# Mutating a helical minibinder against a Paenibacillus MarR family protein

The starting design is a 94-residue minibinder that rests mainly on its helices 2 and 4. Its target is a MarR family protein from Paenibacillus sp. yr247. All structures and binding outcomes here are computed, not measured.

Target sequence: MKYGIDGIGTSHGDIIYALFKKPRLTMADISKGINKDKSTVTALVDKLVRLGYVTKERDKEDTRVVYVALTHKGSELKPIFESISKEMLDVFYLKNL

Starting binder: NSFKEKIIEIVKKILKLFSSDEEKIERVIKAMERILDLMSDKSVKSFLKAVEPIKKEMEKLGKKVNSPEEKKKLLESFMNRLAKELLEQLVLSN

Binder helix 2 lies along the target helix bearing I84, E87, M88, V91 and F92. Helix 4 runs from that same surface toward target H12, G13 and D14. Each step mutates the best design so far, and its mutations are carried forward only if predicted binding improves.

## 1. K84Y+N94F

Binder K84 forms a salt bridge with target D14 and touches Y3, while binder N94 contacts target L51 and hydrogen-bonds to K73. Here the pair sharply lowers predicted binding. Y84 now meets target L97, and F94 meets L77 and I80. These nonpolar contacts apparently cannot replace the polar ones.

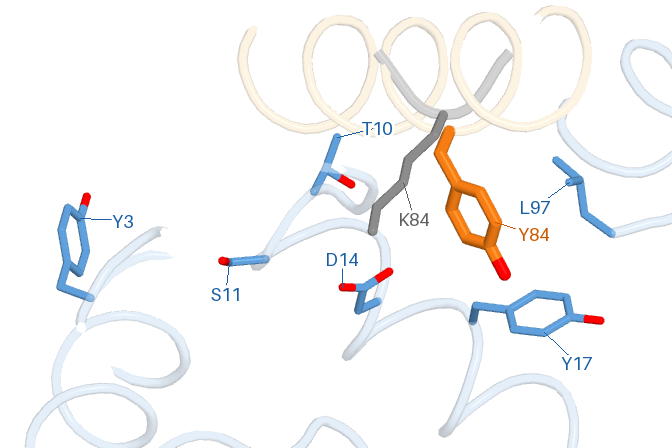
K84Y near target Y3, D14, Y17 and L97, with the old side chain gray, the new one orange and target residues blue. Here and below, any dashes link polar atoms that lie close in one sampled model; the text goes by what most predictions agree on, which may be fewer bonds.

## 2. L75V+N94L

Binder L75 packs against target F92, and N94 sits by target L51 and K73. The variant's predicted binding falls below that of the starting design. V75 still reaches target F92, but L94 retains only a backbone hydrogen bond to K73. Binder E76 and M79 also leave target L94. Either mutation could be responsible.

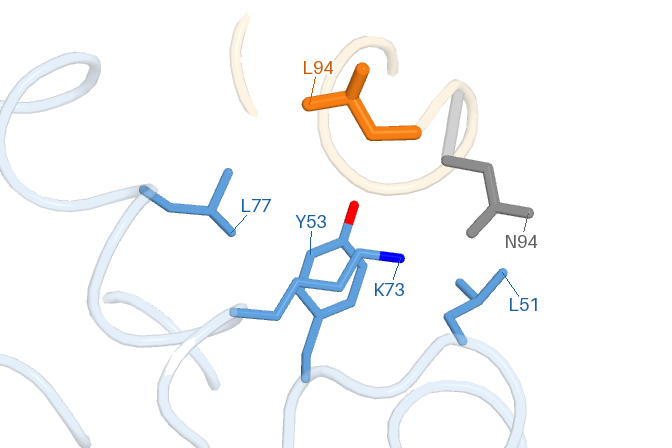
N94L beside target L51, Y53, K73 and L77.

## 3. K84Y

This step changes only K84, the partner of target D14 and Y3. The variant is modelled as a weaker binder. Y84 rests on target Y17, and losing the salt bridge is the likely cost. The drop is smaller than in step 1, suggesting that N94F adds a penalty there.

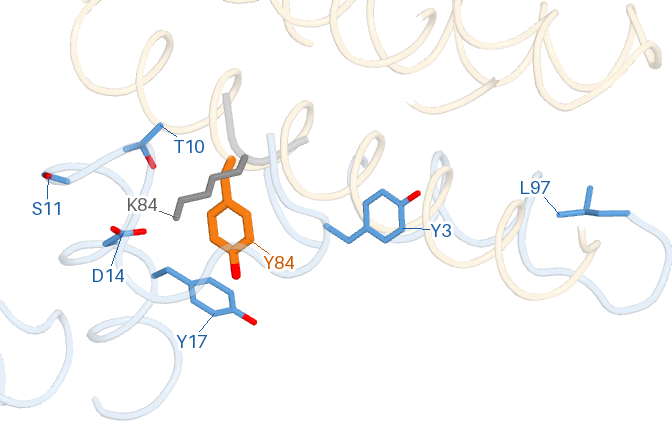
K84Y among target Y3, T10, D14 and Y17.

## 4. P68R

P68, in binder helix 4, has no stable contact with the target. Here P68R reduces predicted binding. Arginine makes no stable contact either, yet the pose shifts and binder M32 leaves target M88. Local contacts do not explain the result.

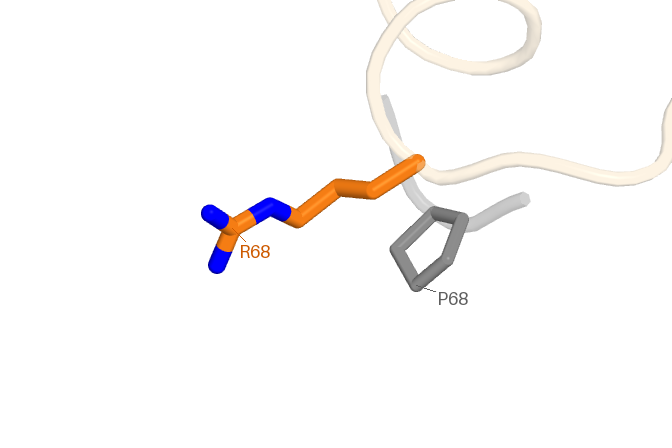
P68R with the old binder laid onto the new pose and no target residue near enough to draw.

## 5. K24F+R34Q

In binder helix 2, K24 lies against target V91 and F92, and R34 grazes E87. The variant underperforms the best design so far in predicted binding. F24 keeps the lysine's partners and Q34 has no lasting contact. The binder moves, pulling V28 off target M88 and V91, which may account for the loss.

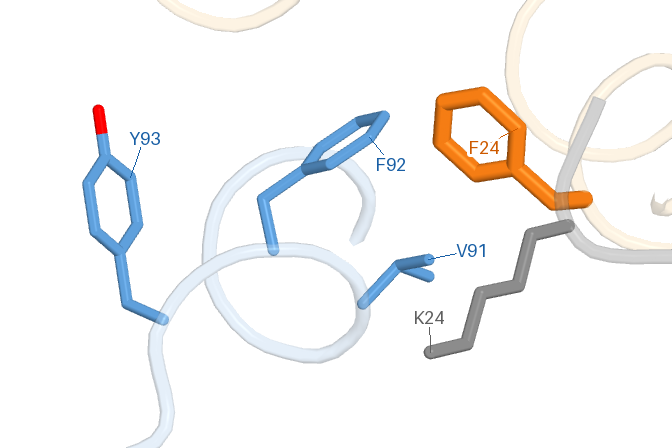
K24F beside target V91, F92 and Y93.

## 6. L61K

L61, in binder helix 3, makes no persistent target contact. Variant L61K is computed to bind about as well as the starting design and is not kept. Some contacts rearrange elsewhere, but K61 also stays clear of the target, which probably explains the tolerance.

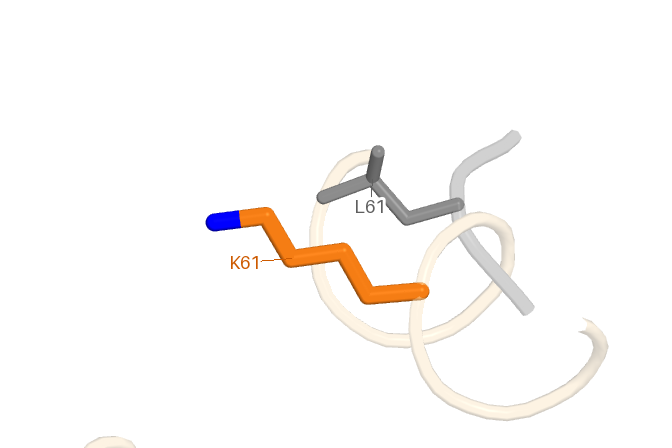
L61K, with no target residue close enough to draw.

## 7. V28A

Binder V28, in helix 2, nestles against target M88, V91 and F92. Here V28A greatly weakens predicted binding. Alanine reaches only M88, the pose changes, and binder K24 and R27 lose target F92 and V91, respectively. This hydrophobic patch seems to need more bulk than a methyl group.

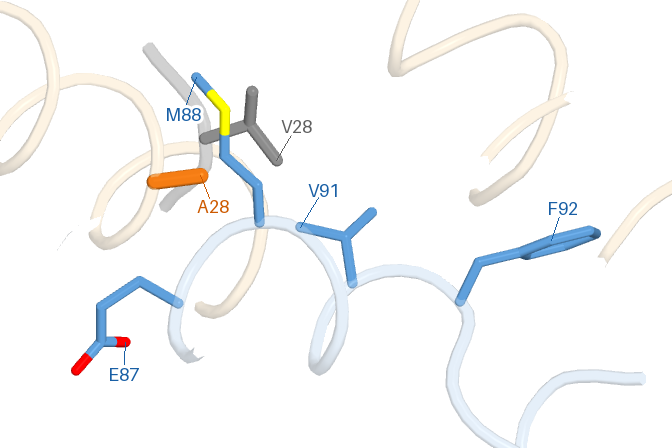
V28A facing target E87, M88, V91 and F92.

## 8. L75R+L92K

Binder helix 4 places L75 on target F92 and L92 on target H12. The variant's predicted binding trails the best design so far by a wide margin. No reliable pose emerges. Putting charges at hydrophobic contact sites is a plausible cause, though the mutations cannot be separated.

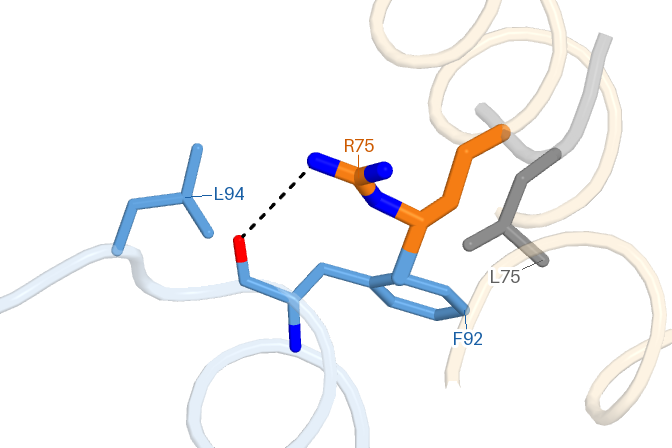
L75R near target F92 and L94.

## 9. L86I

L86, in binder helix 4, contacts target M88. Variant L86I is predicted to be a poorer binder. I86 meets target I84 instead, and the binder repositions, with E76 and M79 leaving target L94. Isoleucine branches closer to the backbone, so shape may matter here as well as hydrophobicity.

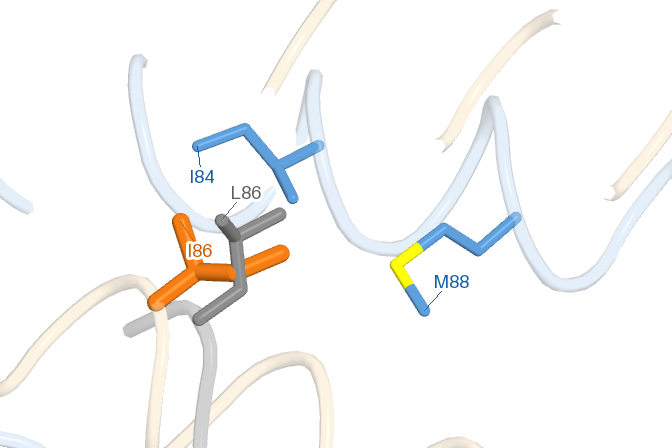
L86I next to target I84 and M88.

## 10. L15I+L90M

L15, in binder helix 1, brushes target F92, while L90 in helix 4 sits on target I80. Here the pair decreases predicted binding. Both new side chains pack against those same partners, but the pose shifts and binder V28 and L86 lose target M88. That loss may outweigh new salt bridges to target D14 and E87.

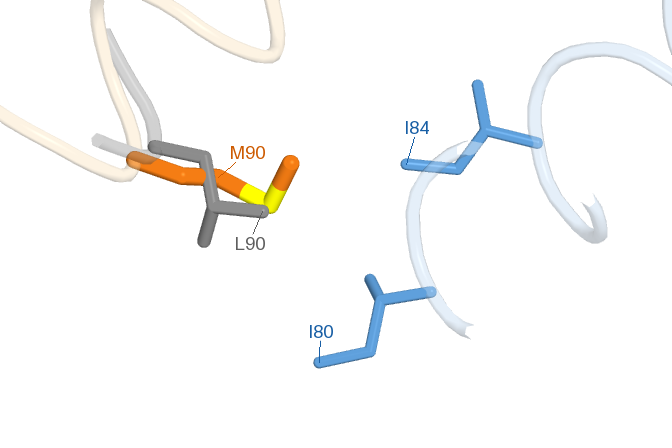
L90M beside target I80 and I84.

## 11. N80D+R81E

In binder helix 4, N80 lightly touches target L89, K95 and L97, and R81 skims I5. The variant's computed binding is weaker than that of the best design so far. D80 hydrogen-bonds to target Y17 and E81 to the G7 backbone, but E81 also approaches the negatively charged D6. Repulsion may contribute, as may a shift that takes binder K24 and V28 off target F92.

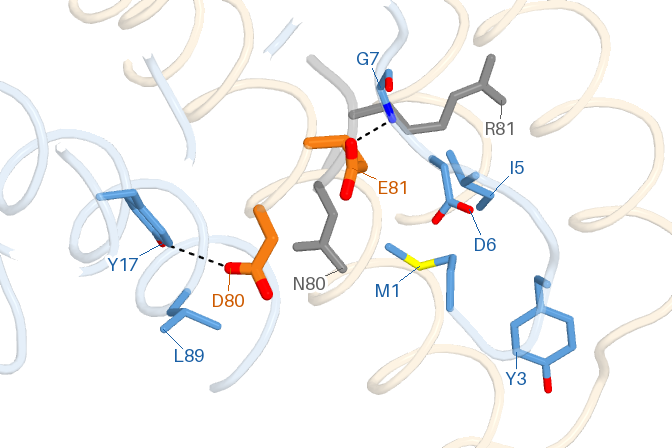
N80D+R81E near target M1, I5, D6, G7 and Y17.

## 12. R34L+E88D

Binder R34 only grazes target E87, whereas binder E88 hydrogen-bonds to target H12 and to the backbone of H12 and G13. The variant is modelled as a severely compromised binder. Its pose is too uncertain to assign contacts. Aspartate may be too short to reach the target backbone, although R34L could share the blame.

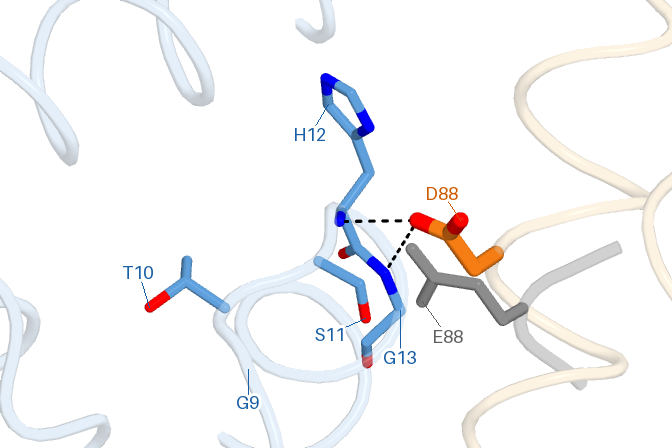
E88D by target T10, S11, H12 and G13.

## 13. L61K+A83I

Binder L61 lies away from the target, and A83 in helix 4 touches target L97. Here the pair raises predicted binding, and both mutations are carried forward. I83 packs against target Y17 and S85. In a shifted pose, binder V28 moves from target F92 toward E87, and binder R27 forms a salt bridge with E87.

K61 still has no stable contact and was neutral alone in step 6. The gain therefore probably comes from isoleucine filling space that alanine cannot.

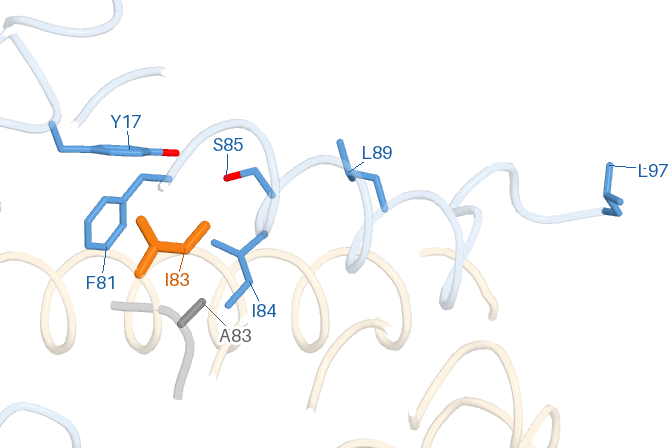
A83I among target Y17, F81, I84, S85 and L97.

## 14. I83A+E88R

Binder I83 contacts target Y17 and S85, and E88 now hydrogen-bonds to the backbone of target S11, H12 and G13. The variant's predicted binding falls far short of the step 13 design. The pose moves, A83 only skims target I84 and M88, and R88 touches T10 without those hydrogen bonds. Both the lost packing and the charge reversal may contribute.

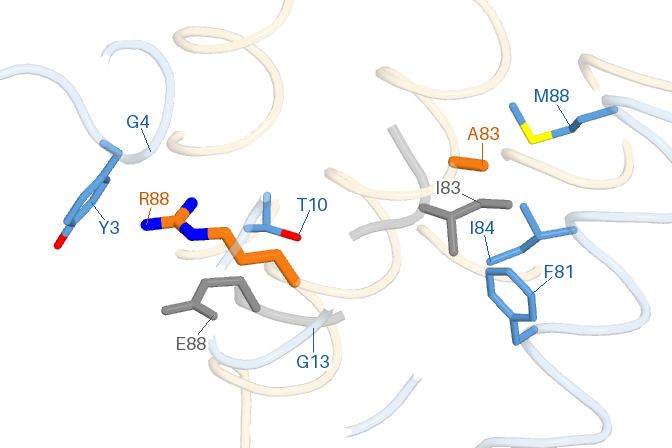
I83A+E88R near target T10, G13, F81, I84 and M88.

## 15. E88L

This step changes only binder E88, which caps the start of the target helix at S11, H12 and G13. Variant E88L is expected to bind less well. Leucine makes only glancing contact with target H12 and G13. The exposed backbone NH groups at a helix start suit a carboxylate, and leucine cannot accept their hydrogen bonds, which likely explains the decline.

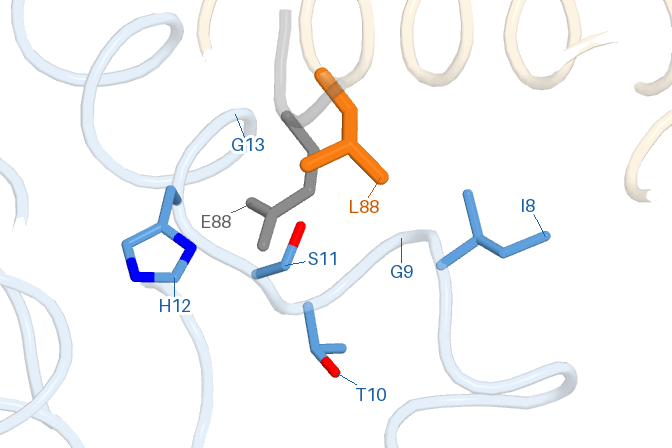
E88L facing target T10, S11, H12 and G13.

## 16. M79D

M79, in binder helix 4, packs against target M88 and L89. Here M79D strengthens predicted binding and is carried forward. D79 hydrogen-bonds to target S85 and stays in contact with M88. Pairing the serine hydroxyl with an acceptor appears to outweigh some lost packing, including that of binder L82 on target M88.

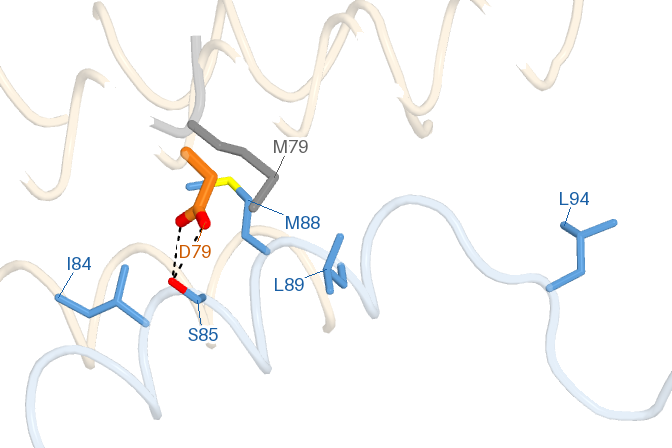
M79D beside target I84, S85, M88 and L89.

## 17. E88Y

Binder E88 retains its hydrogen bonds to target S11, H12 and G13 in the step 16 design. The E88Y variant's predicted binding lies far below that of the best design so far. Y88 rests on target G9 and T10 without making those bonds. As with leucine, an uncharged replacement seems unable to cap the helix.

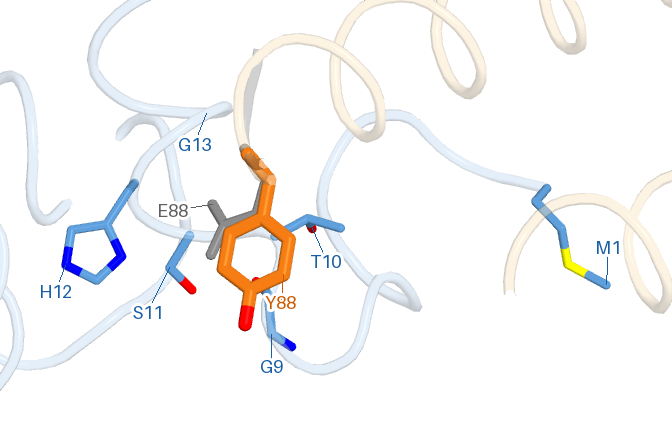
E88Y near target G9, T10, S11, H12 and G13.

## The final design and what the target favors

The best design overall is L61K+M79D+A83I, from step 16. Its interface is confidently modelled, and its predicted binding is far better than that of the starting design.

Final binder: NSFKEKIIEIVKKILKLFSSDEEKIERVIKAMERILDLMSDKSVKSFLKAVEPIKKEMEKKGKKVNSPEEKKKLLESFDNRLIKELLEQLVLSN

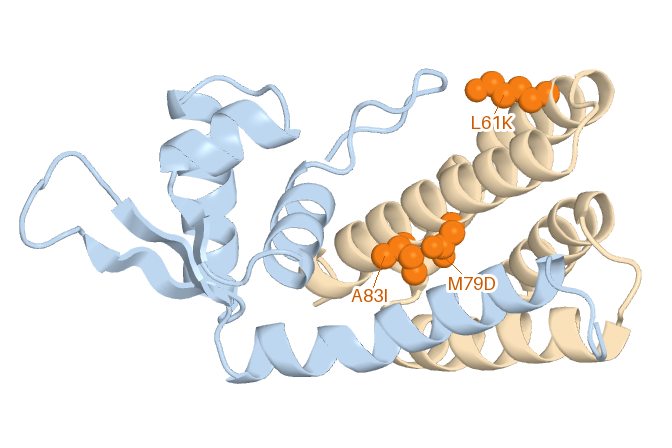
The final complex, with the target pale blue, the binder pale orange and side chains that differ from the start as orange spheres.

The predictions favor a hydrophobic interface held in place by polar anchors. Binder position 88 is best served by glutamate, which caps target S11, H12 and G13. Position 84 favors lysine opposite target D14, and position 79 favors aspartate beside target S85.

For packing, the models prefer valine over alanine at binder position 28, against target M88. They prefer isoleucine at 83, against target Y17, F81 and I84, and leucine over isoleucine at 86. Binder L75 covers target M88 and F92, while L87 meets target I16, Y17, F20 and F81. Position 61 tolerates leucine or lysine.

The predictions argue against replacing the polar anchors with aromatic or aliphatic side chains, shrinking V28, or removing P68. With less certainty, because these were tried only in pairs, they also disfavor positive charges at binder positions 75 and 92 and an acidic residue near target D6.